# Designing a nanobody against NTF2-related export protein

The site on this NTF2-related export protein mixes methionine, leucine, proline and aromatic side chains with acidic residues and asparagines, spread over helix, strand and loop. A binder has to cover the nonpolar surface while leaving the neighboring polar groups either partnered or open to water. All structures and binding effects described here are computed predictions, and none has been measured.

Target sequence: MAMAVDFKTYADQACKAAEEFVNIYYETMDKRRRALIRLYLDKATLVWNGNVVTGRDDLNNFFEMLPSSEFQVNMLDCQPVHEQATPSQNTVLVVTSGTVKFDGNRQHYFNQNFLLTAQATPTSTVWKIASDCFRFQDWDNN

Starting nanobody (VHH): QVQLVESGGGLVQAGGSLRLSCAASGSISNAYMMGWYRQAPGKQRELVAAINREGKLSYADSVKGRFTLSRDNAKNTVYLQMNSLKPEDTAVYYCNVFGDREYWGQGTQVTVSS

Computed backbone of the complex, before any changes:
Amino acid sequence: MAMAVDFKTYADQACKAAEEFVNIYYETMDKRRRALIRLYLDKATLVWNGNVVTGRDDLNNFFEMLPSSEFQVNMLDCQPVHEQATPSQNTVLVVTSGTVKFDGNRQHYFNQNFLLTAQATPTSTVWKIASDCFRFQDWDNN
Amino acid sequence: QVQLVESGGGLVQAGGSLRLSCAASGSISNAYMMGWYRQAPGKQRELVAAINREGKLSYADSVKGRFTLSRDNAKNTVYLQMNSLKPEDTAVYYCNVFGDREYWGQGTQVTVSS
Repeated sequence: MAMAVDFKTYADQACKAAEEFVNIYYETMDKRRRALIRLYLDKATLVWNGNVVTGRDDLNNFFEMLPSSEFQVNMLDCQPVHEQATPSQNTVLVVTSGTVKFDGNRQHYFNQNFLLTAQATPTSTVWKIASDCFRFQDWDNN
Repeated sequence: QVQLVESGGGLVQAGGSLRLSCAASGSISNAYMMGWYRQAPGKQRELVAAINREGKLSYADSVKGRFTLSRDNAKNTVYLQMNSLKPEDTAVYYCNVFGDREYWGQGTQVTVSS
């Protein structure tokens, strides 16, 4: 029963998982785009620059329409979400920021937020995205 | 640099049709994707339909089979044919172009009465 683990130990484990997840996510986004949707829950929601895309099929179509990308993550923050907010769910808030180029074009600054939820399997824990918020930070920055 | 002008919105009875147009002024040669989003009162803006540079189309599940997006490249215009309209389709519809930056139109109101 995971409820017996103190918060500091849980937070350390969550942040380690978040770092591994972020590395996988952006490599998948850049190099294996068609596999990206496997990182999302069936009913996951994306807010892309203020626009909502909901559900695995719509998300997959959206991501496949985006051009080839080159992400560079400069900053990562993570914290577990308190059990009071997400009872019975191991969830982690992950915040990334950095730069991205689409089709090798102009570099944009971005910020992205993930709510990750842990799904236990007989052999491991699998982290999936429940919520995803992405925003360019420099649309008019030139 | 790019301005987007939507037209074609209005009031229509449930089951009716409307055709929205979005004309781009200025260069969109670097655009990766063009399409339509909508925002109903009290809701976040959501993707309705989009077309990318290669011609791939994407529709929200809620409009699939009823809405058709098409593009006239010579006129830098996209169209949204909306058939079998439902009250749930009531929203402000925005044209969007994603390229080296993101451009939005001013929005056009679509109201579907029962």

Residues are numbered sequentially along each chain, not by an antibody scheme. In the starting model, binder Y32 in CDR1 lies against the target loop around F102. Binder M33 and much of CDR2 gather around target M65, while F98 in CDR3 meets target L66, F102, F136 and W139. The framework binds along target N51 and V52. All mutations are in the binder, and each candidate is compared with the parent sequence, the best design up to that point.

## M33I/E54D/G99L

M33I/E54D/G99L is predicted to bind worse. In the parent sequence, binder M33 rests on target M65, while E54 in CDR2 and G99 in CDR3 have no steady partner. The candidate cannot be placed reliably on the target, so its contacts offer no explanation. Branching at position 33 or lost backbone freedom at 99 could each matter.

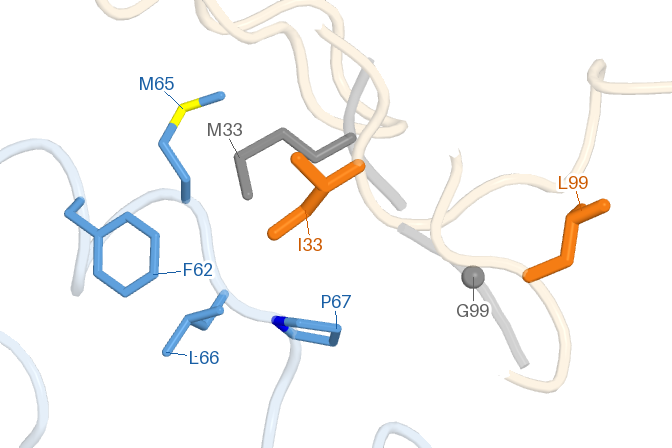
M33I and G99L near target F62, M65, L66 and P67, with old side chains in gray, new ones in orange and target residues in blue. In every panel, a dashed line is a polar contact in that particular model; some don't hold up in repeat predictions, and the text doesn't count them.

## Y32V/Y59S/E102S

The predicted effect of Y32V/Y59S/E102S is negative, and the binding geometry becomes uncertain. Binder Y32 normally covers target P67, F102 and D103 and hydrogen bonds to N105 and the F102 backbone. Valine has neither that reach nor a polar group. However, the candidate also changes E102, which lies on target W139, and Y59, which grazes target D58, so the cause is unresolved.

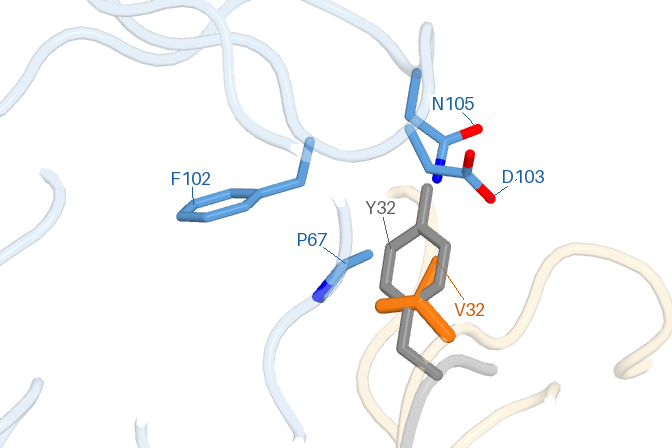
Y32V beside target P67, F102, D103 and N105.

## N52I/R101L/E102Q

N52I/R101L/E102Q underperforms in silico by a wide margin. In the parent sequence, binder N52 contacts target M65, R101 and E102 both lie against target W139, and R101 forms a salt bridge with target D140. The mutations remove two CDR3 charges and put a branched hydrocarbon in CDR2. With no dependable model of the complex, the loss cannot be traced to any one of them.

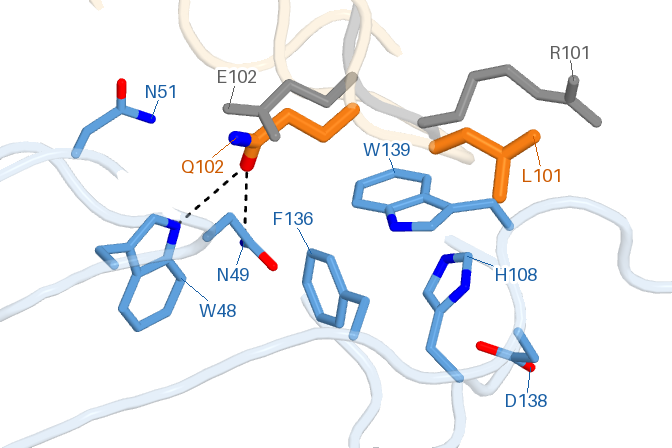
R101L and E102Q among target N49, N51, F136, D138 and W139.

## E102P

E102P alone reduces predicted binding. The binder's glutamate contacts target W139, whereas the proline variant has no well-defined placement. Proline removes a charge and a backbone NH and restricts the loop, any of which might disturb this end of CDR3.

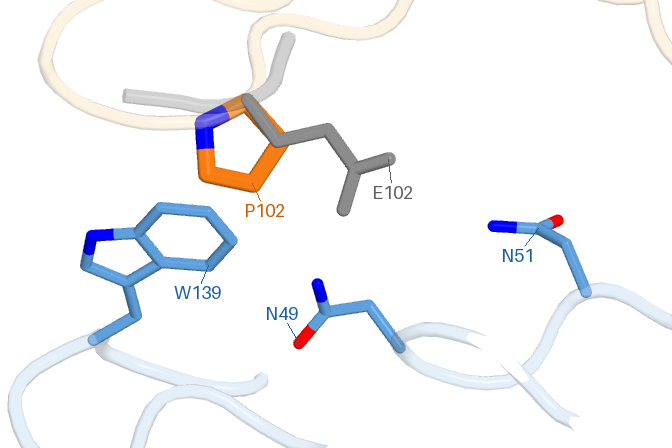
E102P near target N49, N51 and W139.

## A50I

A50I is predicted to bind better and becomes the parent sequence. This CDR2 position touches target M65 both before and after the mutation. New contacts appear nearby, with binder M33 reaching target L66 and framework L47 reaching target F62. The larger aliphatic side chain probably fills space that alanine leaves open and helps its neighbors settle onto the nonpolar face of the helix.

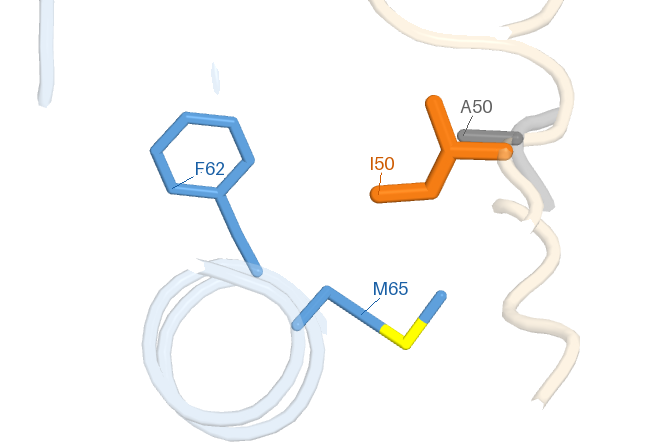
A50I facing target F62 and M65.

## Y32I/R53K/K56L

Predicted binding is reduced by Y32I/R53K/K56L. Binder I32 keeps only the contact with target P67 and loses both of the tyrosine's hydrogen bonds. In CDR2, K53 fails to reproduce arginine's salt bridge with target D103, and L56 stays on target M65 but cannot pair with E64. The combined loss of polar partners plausibly accounts for the result.

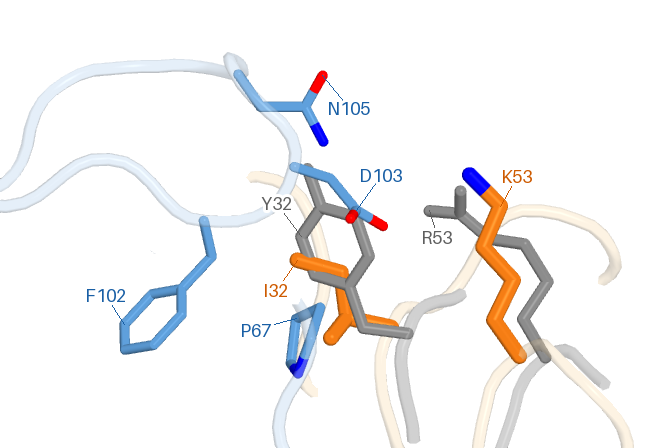
Y32I and R53K beside target P67, F102, D103 and N105.

## S58M/E102D

S58M/E102D outperforms the parent sequence in silico, and both mutations are carried forward. Binder S58 in CDR2 touches only target M65, but methionine extends along the helix to D58, N61 and F62 as well. Binder D102 sits against target W139, where the glutamate in this parent merely skims N49, N51 and N141. The salt bridge from binder R101 to target D140 disappears. Wider helix coverage is an appealing explanation, though the two mutations are not tested separately.

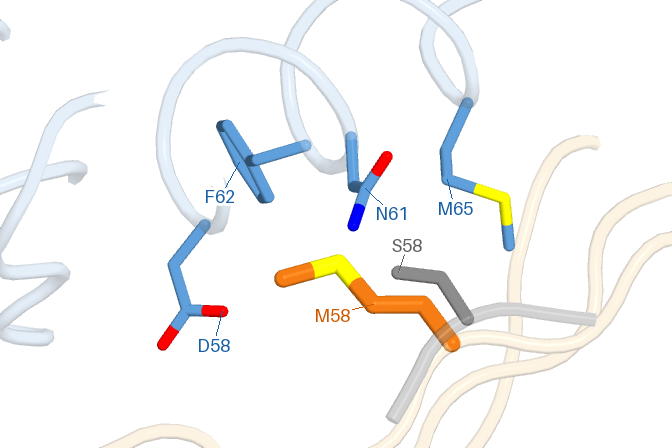
S58M along target D58, N61, F62 and M65.

## Y32F/R53L/D100S

Y32F/R53L/D100S has a strongly negative predicted effect. Binder F32 still lies over target P67, D103 and N105, but loses the hydrogen bonds and the contact with target F102. L53 gives up the salt bridge to target D103. Position 100 in CDR3 stays at the fringe of target R106 and H108, now uncharged. Binder D102 also leaves target W139, and a new contact between binder Q1 and target N142 does not compensate. A ring at 32 is not enough to withstand these changes.

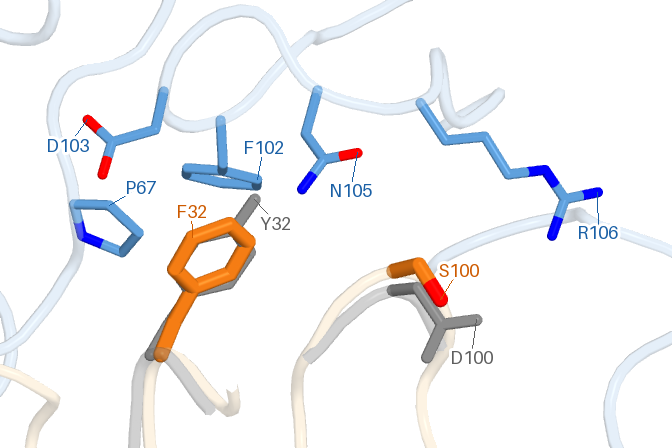
Y32F and D100S near target P67, F102, D103, N105 and R106.

## Y32L/N52M/D100Q

Y32L/N52M/D100Q is predicted to bind much worse. It removes the tyrosine's hydrogen bonding to the target loop, lengthens binder residue 52 beside target M65, and neutralizes D100 near target R106 and H108. The prediction does not settle on a trustworthy complex, so there are no new contacts to interpret.

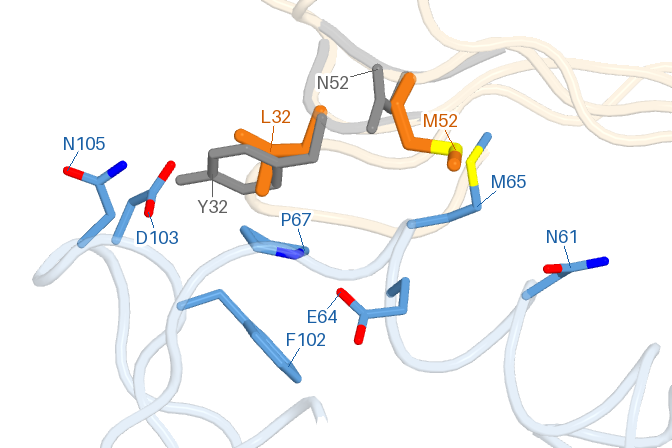
Y32L and N52M, laid onto the parent sequence's pose, near target E64, M65, P67, F102, D103 and N105.

## K56R

K56R leaves predicted binding essentially unchanged and is not retained. Binder K56 now contacts only target M65. Arginine keeps that contact and adds a salt bridge to target E64, while binder N52 gains a hydrogen bond to the M65 backbone and R101 touches target D140. These additions bring no clear benefit, perhaps because water competes well for such charged partners.

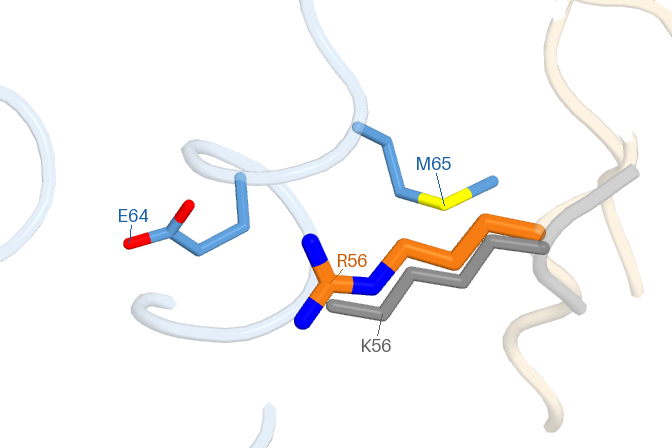
K56R beside target E64 and M65.

## R101T

R101T underperforms in silico. Binder R101 sits near the like charge of target R106, and threonine removes that pairing without finding a steady partner. Binder D100 gains contact with R106, but Y32 loses its packing against target D103 and D102 loses target W139. In this background, those losses seem to outweigh any electrostatic relief.

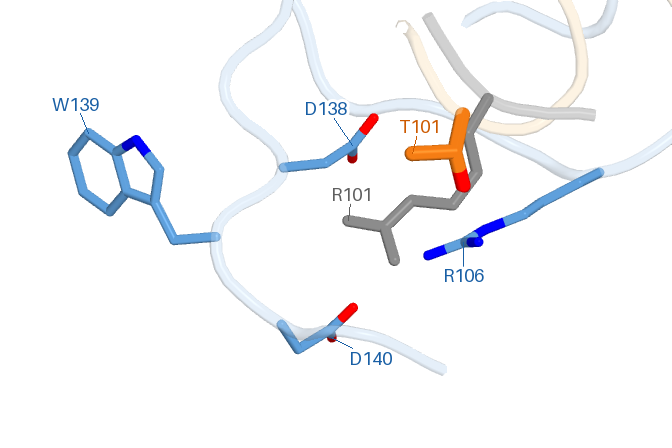
R101T near target R106, D138, W139 and D140.

## M34A/F98W/R101T

Predicted binding is improved by M34A/F98W/R101T, which becomes the parent sequence. Binder F98 contacts target P67, F102 and F136 at this stage, and tryptophan extends that set to L66 and W139. T101 only brushes W139, and position 34 in CDR1 has no steady target contact in either form. Binder N52 gains a hydrogen bond to the target M65 backbone, although framework D61 comes close to the like charge of target D57.

Since R101T is unfavorable alone, the larger ring filling a nonpolar patch is the likeliest source of the gain. An indirect effect of M34A, or a dependence among the mutations, remains possible.

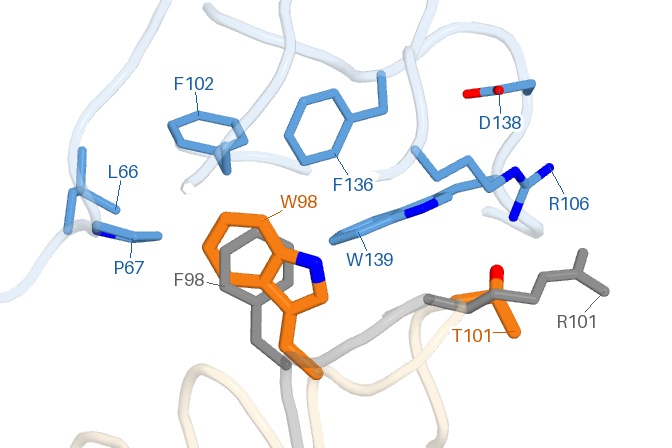
F98W and R101T among target L66, P67, F102, R106, F136 and W139.

## L57F/M58L/D100N

The predicted effect of L57F/M58L/D100N is large and negative. Binder L58 holds target N61, F62 and M65 but no longer reaches D58. Binder L47 loses target F62 and K56 loses M65, although D61 moves away from target D57. F57 remains marginal to target M65, as does N100 to R106 and H108. Looser helix packing may contribute, as may the loss of an acid near R106. Every candidate that neutralizes D100 fares much worse in silico, but each carries other mutations.

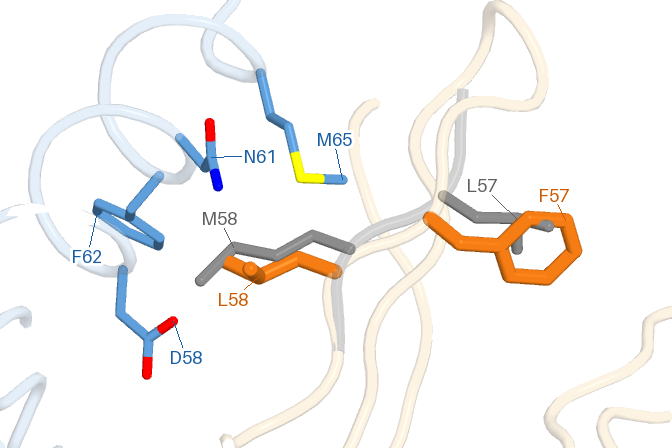
M58L and L57F near target D58, N61, F62 and M65.

## M33L/K56R

M33L/K56R is predicted to bind about as well as the parent sequence, which stays in place. Binder L33 keeps target M65 but loses methionine's contact with L66. R56 lies on M65 as lysine does, with no salt bridge this time. The L66 contact from position 33 therefore looks dispensable here.

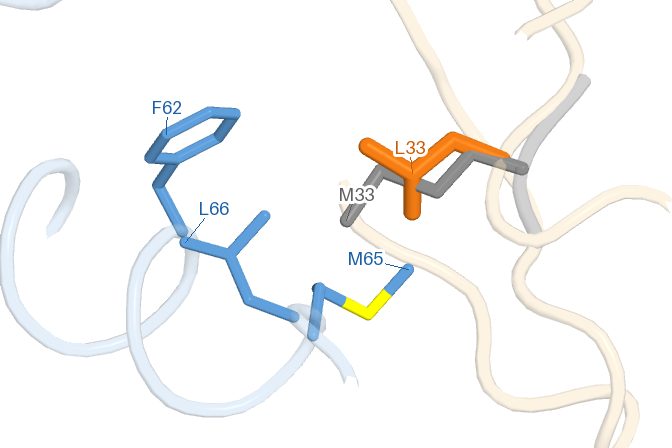
M33L beside target F62, M65 and L66.

## K56R/G99S

The predicted effect of K56R/G99S is neutral, and neither mutation is kept. Binder R56 adds packing and a salt bridge with target E64 to its M65 contact, again without evident benefit. S99, like glycine, has no steady target partner, which suggests that a small side chain is tolerated at this point in CDR3.

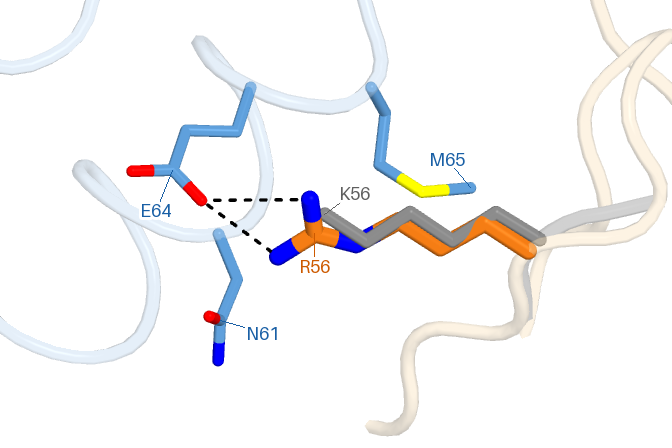
K56R near target N61, E64 and M65.

## S29A/M33L/K56R

With S29A/M33L/K56R, predicted binding is about the same, so the parent sequence stands. Binder position 29 in CDR1 makes no lasting target contact as serine or alanine. L33 again touches target M65 without L66, and R56 adds contact with target E64 but no salt bridge. These conservative exchanges appear to matter little.

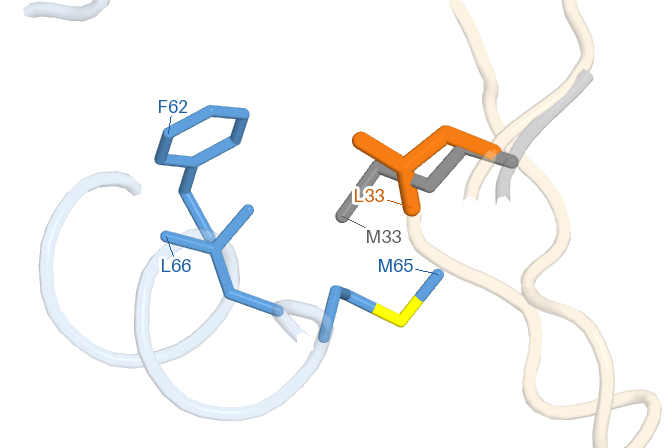
M33L next to target F62, M65 and L66.

## The resulting design

The best design carries M34A/A50I/S58M/F98W/R101T/E102D. It is predicted to bind far better than the starting nanobody, and its interface is modelled with confidence.

Final sequence: QVQLVESGGGLVQAGGSLRLSCAASGSISNAYMAGWYRQAPGKQRELVAIINREGKLMYADSVKGRFTLSRDNAKNTVYLQMNSLKPEDTAVYYCNVWGDTDYWGQGTQVTVSS

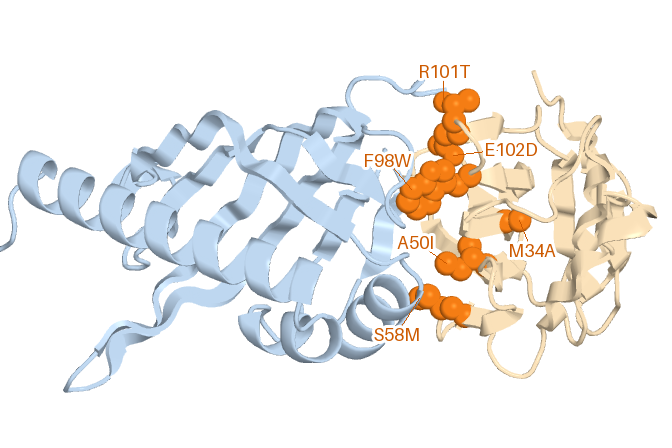
The whole final complex, with the target in pale blue, the binder in pale orange and side chains that differ from the start as orange spheres.

## What this target wants from a binder

The predictions favor fuller nonpolar coverage of two neighboring patches. Target F62 and M65 suit a bulky aliphatic residue at binder position 50, where isoleucine is the only improvement shown in isolation, and a long, flexible methionine at 58. The patch formed by target L66, P67, F102, F136 and W139 appears to suit a large aromatic at binder position 98, with tryptophan in the best design.

On the polar side, the predictions favor keeping binder Y32 for its ring and hydrogen bonds, R53 opposite target D103, N52 beside the M65 backbone, D100 near target R106, and an acid at 102 by target W139. This evidence comes mostly from combined mutations. The framework contacts from binder Y37, Q44, R45, L47 and W104 to target N51 through V53 are present in the final model but are never varied.

Binder position 33 appears to accept methionine or leucine, and 56 lysine or arginine, with no predicted reward for a salt bridge to target E64. The predictions argue against proline at binder position 102, R101T on its own, and replacing the polar residues above with hydrocarbons or neutralizing the CDR3 acids.